How do you get a grip on a surface where greasy side chains sit among acidic residues and loops of exposed backbone? A binder has to cover the nonpolar patches while finding partners for the polar groups it takes away from water. That is our problem on this DUF3224 domain-containing protein from Alteromonas.

Here is the target: MKKIVGEFDVELNPVEPTFMADDDNTVNRMTISKTYKGELSASGKGEMLSVVTPVQGSAGYVAMEIIKGSVEGKTGAFVVQHSGIMGPSGEALNIPIIPNSGSGELSGIVGSMQIKVNNGKHYYELEYGLQEPD

And here is our starting nanobody: QVQLQESGGGLVQAGGSLRLSCAASGSDVSIAFMTWYRQAPGKQREWVATMMPNGKTFYASSVEGRFTLSRDNAKNTVYLQMNSLKPEDTAVYYCNLIRGLVSYWGQGTQVTVSS

This is the structural model for those sequences.
């Protein structure tokens, strides 16, 4: 497994959700558009569904994101799934690569991503491996 | 403490116009996601429009081209200009402010569109 790091730009644009809560929970649906820079040189496209509760710091989200471009010079695509829960007991964020979602030179890609935000800048860490091609 | 006060609702004839206001205190509208929702009797709450902190606006398909969001940062107020009103726009309109992982709601203002 290799680990690569870099920056990305992201735009999250609201879209009409298909359901709403009847209480003080706030449902949001957003499109994701990302530009990954560095050893992951790629675009990311997807959607996010989230709920923000009336309690400060308590929220959750899920997302699906297709990443297309290159990983350390290998060209292809793969898919990541996001799940995040934030609450009084802390935060849990998981962004695994969906098994068998790799294509092109990224066929057999496995691993996971981490995201960090510092001073308004977004950073990724991608830990990945390539399973033996057939 | 963040508080939101909606105003500008009322009774209007179909084809008419209204402007809703959402005045905020305790948080700056220019750094928040400012959203209008509406709820008609017996129906689920419906998203109407959102203004992002950078001023970009997004609208539900049912209101796009008829409703326009704006804000006045000096008055810490967001406006919803509603033109070409239809009877199906009749609802209680709620202002919502989201900053980070915190959401705040106003009490709502009634809009009634007669045919």

Every structure is a computed model, and every binding outcome is a prediction rather than a measurement. Numbering runs sequentially along each chain, not by an antibody scheme.

## Round 1: Positions 57 and 100

Thr57 to Ala in CDR2, with Gly100 to Asp in CDR3, is predicted to be favorable for binding. Neither position touches the target consistently, before or after, so the contacts don't explain the gain. We keep both mutations, and this becomes the current lead.

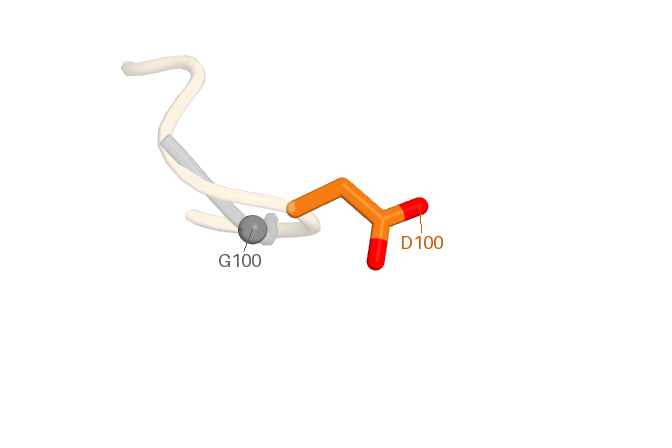
Gly100 to Asp, old side chain gray and new orange, with no target residue (blue in other close-ups) near enough to draw. In every panel, a dashed line is a polar contact in that particular model; the text goes by what most predictions agree on, which may be fewer bonds.

## Round 2: Position 33

The predicted affinity of the Phe33 to Met variant comes out far ahead of the current lead. Both versions of this CDR1 residue rest against target Met30, but now the binder's Ile98 also reaches target Val52. Perhaps a flexible chain lets the surfaces settle together better than a rigid ring does. Met33 stays.

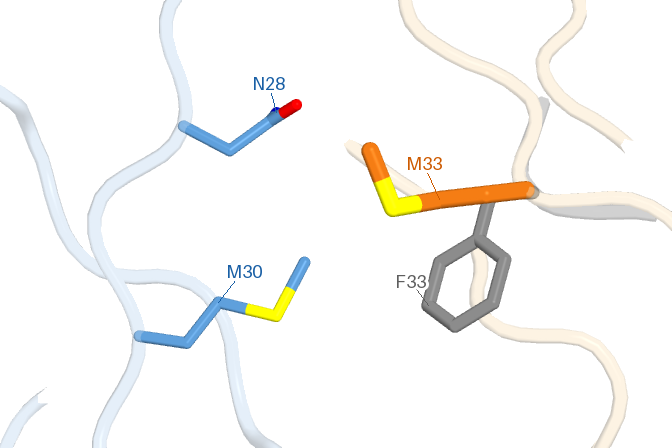
Phe33 to Met, with target Asn28 and Met30.

## Round 3: Positions 28 and 103

Basically, Asp28 to Ile with Ser103 to Asn leaves predicted binding about where it was. Position 28, in CDR1, makes no lasting contact either way. In CDR3, position 103 trades a hydrogen bond to target Thr26 for bonds to the backbone of target Asp24 and Val52, possibly an even exchange. The current lead stands.

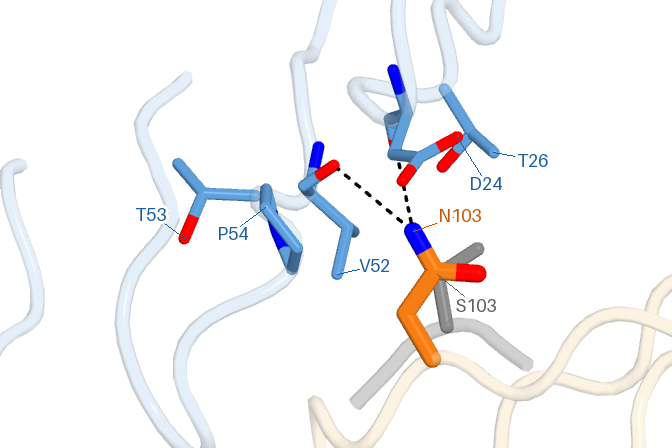
Ser103 to Asn, with target Asp24, Thr26 and Val52.

## Round 4: Positions 31, 102 and 103

Ile31 to Leu, Val102 to Arg and Ser103 to Asn on this target: a predicted improvement. Position 31, in CDR1, stays off the interface. Where valine touched only target Gln56, Arg102 lies along Pro54, Val55 and Gln56 and hydrogen-bonds to the Pro54 backbone.

Asn103 replaces serine's bond to target Thr26 with bonds to the backbone of target Asp24, Val52 and Thr53, and its main chain pairs with that of Thr53. An amide both donates and accepts hydrogen bonds, which may suit these loops, though we can't credit any one mutation. All three go forward.

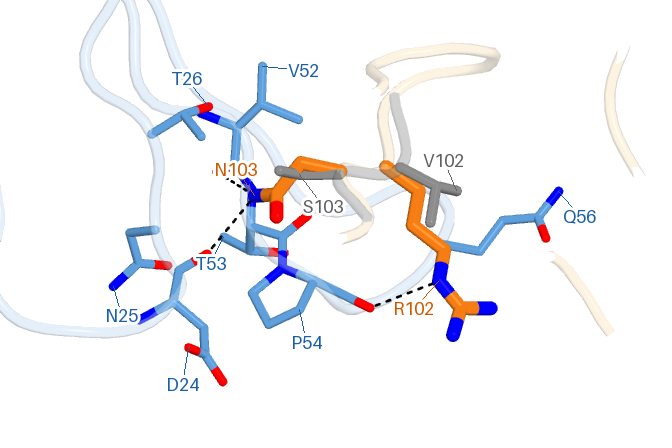
Ser103 to Asn and Val102 to Arg, with target Asp24, Thr53, Pro54 and Gln56.

## Round 5: Positions 100, 101 and 103

Asp100 to Phe, Leu101 to Thr and Asn103 to Asp are together predicted to be strongly unfavorable. Phe100 finds no steady partner. Thr101 loses leucine's backbone bond to target Gly57 and its contact with target Met86. Asp103 bonds to target Thr26 but drops the backbone network, plausibly because a carboxylate cannot donate to carbonyls. We keep none of them.

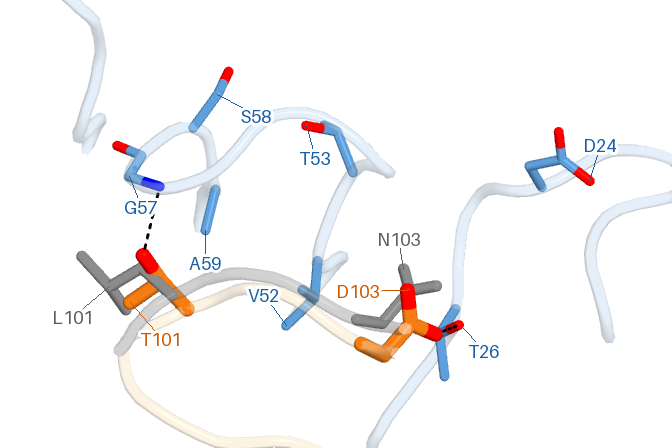
Leu101 to Thr and Asn103 to Asp, with target Asp24, Thr26, Gly57 and Ala59.

## Round 6: Positions 101 and 102

With Leu101 to His and Arg102 to Asn, modelled affinity comes out about even. Histidine preserves leucine's contacts with target Gly57, Ala59 and Met86. Asn102 bonds to the target backbone at Gly57 instead of Pro54, which may compensate. The current lead is unchanged.

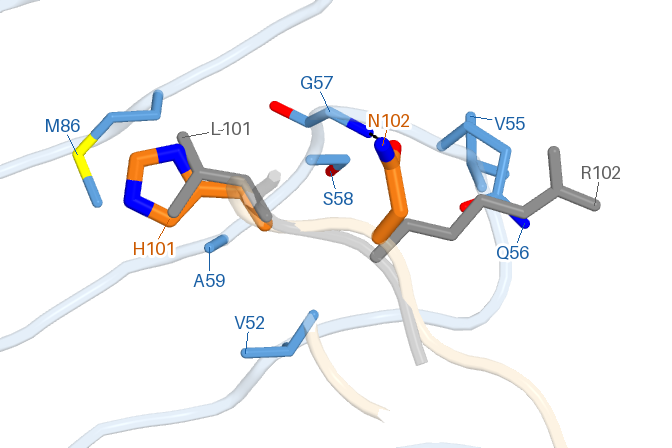
Leu101 to His and Arg102 to Asn, with target Gln56, Gly57, Ala59 and Met86.

## Round 7: Positions 98, 100 and 103

Ile98 to Phe, Asp100 to Glu and Asn103 to Phe push predicted binding sharply downward. Phe98 loses target Val52, and Phe103 cannot make the amide's hydrogen bonds. The whole nanobody shifts: Glu100 meets target Val117, while framework Arg45 lets go of target Ala21 and Asp23. Two new rings may be too bulky here, and we discard the set.

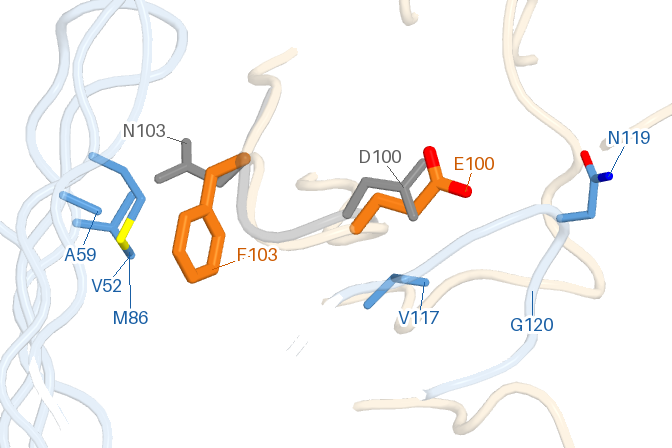
Asn103 to Phe and Asp100 to Glu, the old binder overlaid on the new pose, with target Val52, Ala59 and Val117.

## Round 8: Position 58

Phe58 to Tyr, in CDR2: probably a wash, the prediction says. The ring still covers target Asn13 and Pro14, and tyrosine adds a hydrogen bond to Asn13. That bond may only repay the cost of taking a hydroxyl out of water. We stay with phenylalanine.

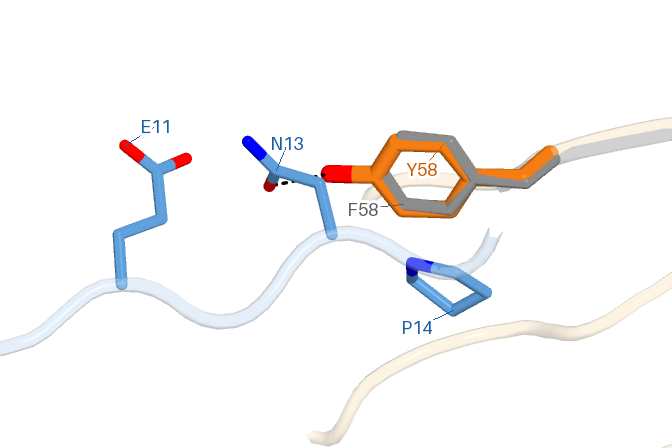
Phe58 to Tyr, with target Glu11, Asn13 and Pro14.

## Round 9: Positions 54, 100 and 101

Combining Asn54 to Gly, Asp100 to Gly and Leu101 to Val is expected to be unfavorable. Asn54, in CDR2, and Asp100 only grazed the target, though glycines could loosen their loops. Valine holds the backbone bond to target Gly57 but, being shorter, misses target Met86. Nothing carries forward.

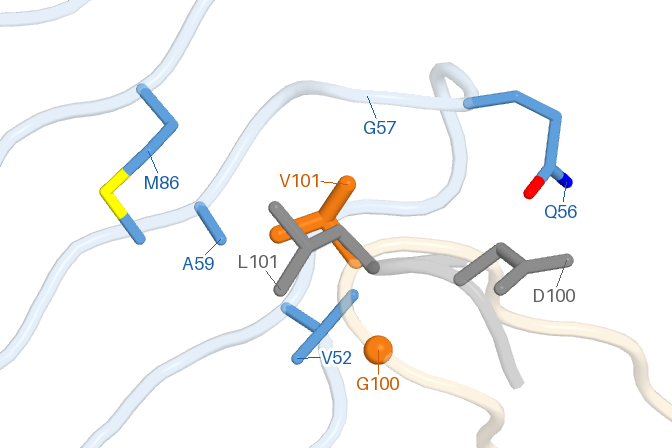
Leu101 to Val and Asp100 to Gly, with target Gly57, Ala59 and Met86.

## Round 10: Positions 58, 98 and 102

With Phe58 to Tyr, Ile98 to Val and Arg102 to Leu, computed affinity falls far behind the current lead. Tyrosine alone was neutral, which points toward CDR3. Val98 touches target Thr26 instead of Val52, and Leu102 retains only target Gln56, with no backbone bond. We leave these out.

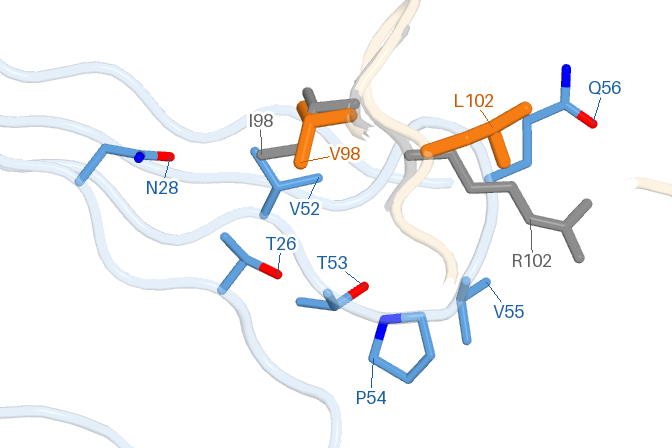
Arg102 to Leu and Ile98 to Val, with target Thr26, Val52, Pro54 and Gln56.

## Round 11: Positions 58, 96 and 103

Basically, Phe58 to Val, Asn96 to Tyr and Asn103 to Lys drive predicted binding steeply down. No reliable arrangement of the complex emerges, so we have no new contacts to read. Removing both the ring over target Pro14 and the backbone-binding amide may be too much. The current lead holds.

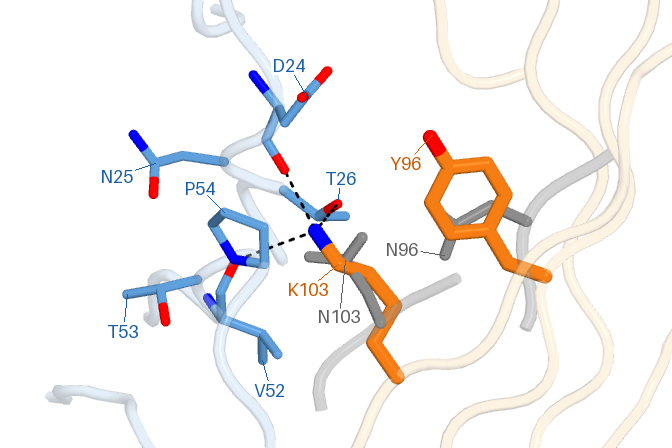
Asn103 to Lys and Asn96 to Tyr, with target Asp24, Thr26 and Val52.

## Round 12: Position 102

Arg102 to Ser on this target: a predicted tie. Serine gives up target Pro54 and Val55, but still touches Gln56 and bonds to the Gly57 backbone. So arginine's length and charge appear dispensable when another polar group can engage this loop. We retain Arg102.

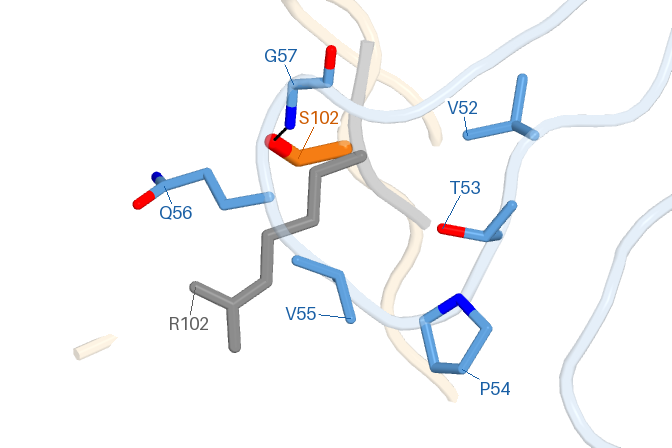
Arg102 to Ser, with target Pro54, Val55, Gln56 and Gly57.

## Round 13: Positions 58 and 98

Phe58 to Met with Ile98 to Leu is modelled as highly unfavorable. Met58 keeps target Pro14 but loses Asn13. Leu98 still meets target Val52, yet the binder's Arg102 comes away from target Pro54. Either the missing ring or the altered branching could be responsible, and we take neither mutation.

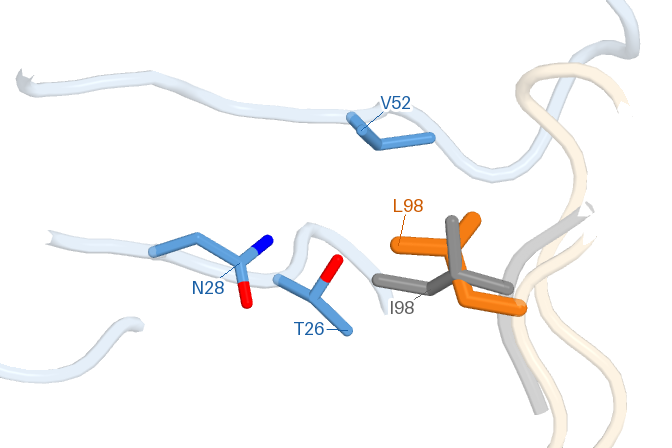
Ile98 to Leu, with target Thr26, Asn28 and Val52.

## Round 14: Position 96

The predicted affinity of the Asn96 to Lys variant comes out far behind. Asparagine, at the base of CDR3, only brushed target Thr26, and lysine hydrogen-bonds to it. But the binder's Ile98 loses target Val52, and its Arg102 loses target Pro54. A long, charged chain here probably disturbs the loop more than one bond can repay. Asn96 stays.

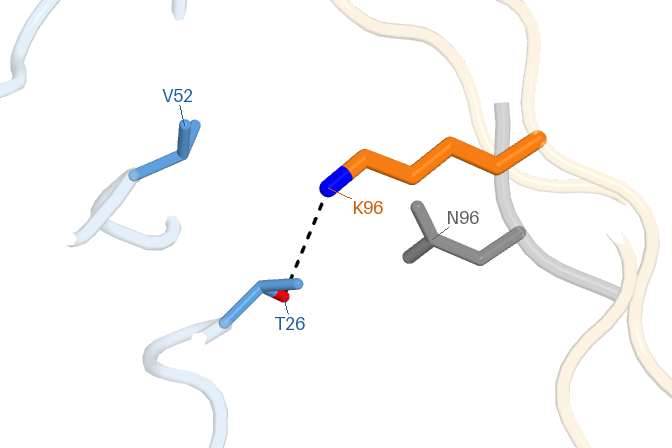
Asn96 to Lys, with target Thr26 and Val52.

## Round 15: Positions 58 and 101

Phe58 to Gln with Leu101 to Tyr pushes expected binding a long way down. Tyrosine maintains leucine's contacts, whereas Gln58 holds target Pro14 and loses Asn13. That casts suspicion on position 58, although the binder's Arg45 and Arg102 also lose bonds to the target backbone. We drop both mutations.

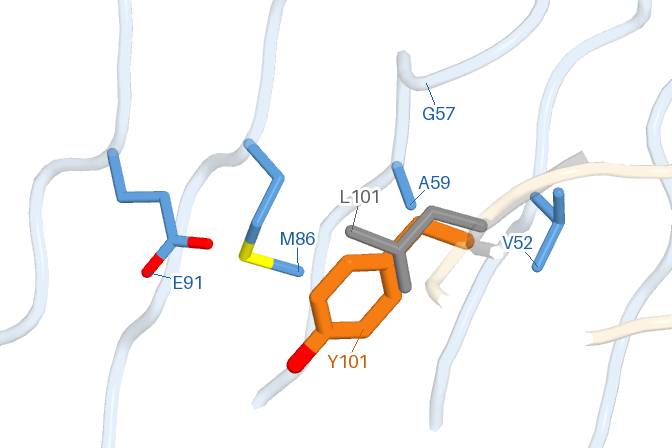
Leu101 to Tyr, with target Gly57, Ala59 and Met86.

## Round 16: Positions 58, 101 and 102

Phe58 to Arg, Leu101 to Ile and Arg102 to Asp: a predicted impairment. Arg58 still covers target Asn13 and Pro14, adding a bond to Asn13, and Asp102 exchanges target Pro54 for bonds to Gln56 and Gly57. However, Ile101 and Asn103 lose their main-chain pairing with target Gly57 and Thr53, respectively, which may outweigh those additions. We pass on all three.

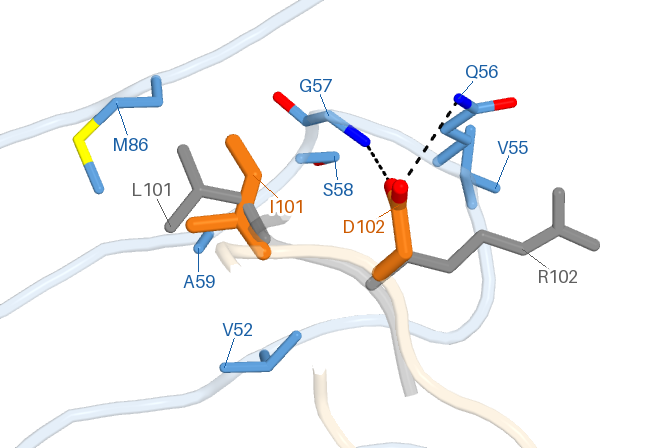
Leu101 to Ile and Arg102 to Asp, with target Gln56, Gly57 and Met86.

## What this target wants

Our best design is the one from round 4, predicted to bind far better than the start. It carries Ile31 to Leu, Phe33 to Met, Thr57 to Ala, Gly100 to Asp, Val102 to Arg and Ser103 to Asn.

Here is its sequence: QVQLQESGGGLVQAGGSLRLSCAASGSDVSLAMMTWYRQAPGKQREWVATMMPNGKAFYASSVEGRFTLSRDNAKNTVYLQMNSLKPEDTAVYYCNLIRDLRNYWGQGTQVTVSS

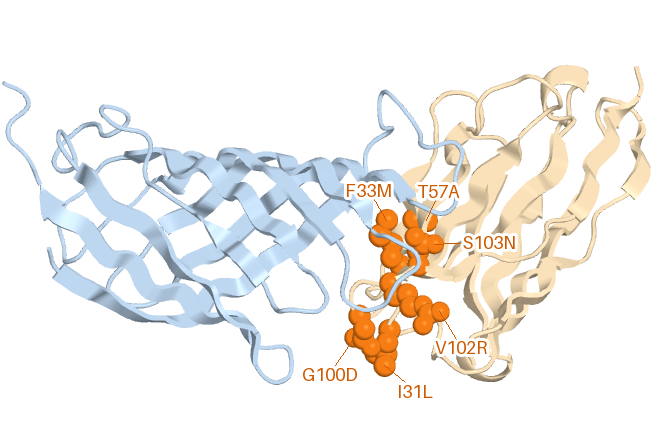
The final complex, target pale blue and binder pale orange, with side chains that differ from the start as orange spheres.

The predictions favor a broad interface that includes the framework. Tyr37 covers target Met20, Trp47 lies along target Val15 to Pro17, and Arg45 and Trp105 bond to the backbone of the target's acidic loop. In CDR2, Lys56 forms a salt bridge with target Glu11. None of those binder positions was varied.

Among those that were, the clearest preference is methionine over phenylalanine at 33, against target Met30. The models also favor phenylalanine or tyrosine at 58 over target Asn13 and Pro14, isoleucine at 98 against target Val52, and a residue at 101 that reaches target Met86 while pairing with the Gly57 backbone. A polar side chain at 102 and asparagine at 103 satisfy the target's exposed backbone.

They argue against lysine at 96 and, less certainly because those mutations came in groups, against losing the ring at 58, shortening 101, or putting bulk or charge at 103. Above all, they favor preserving CDR3's packing and backbone bonds over adding a hydrogen bond at their expense.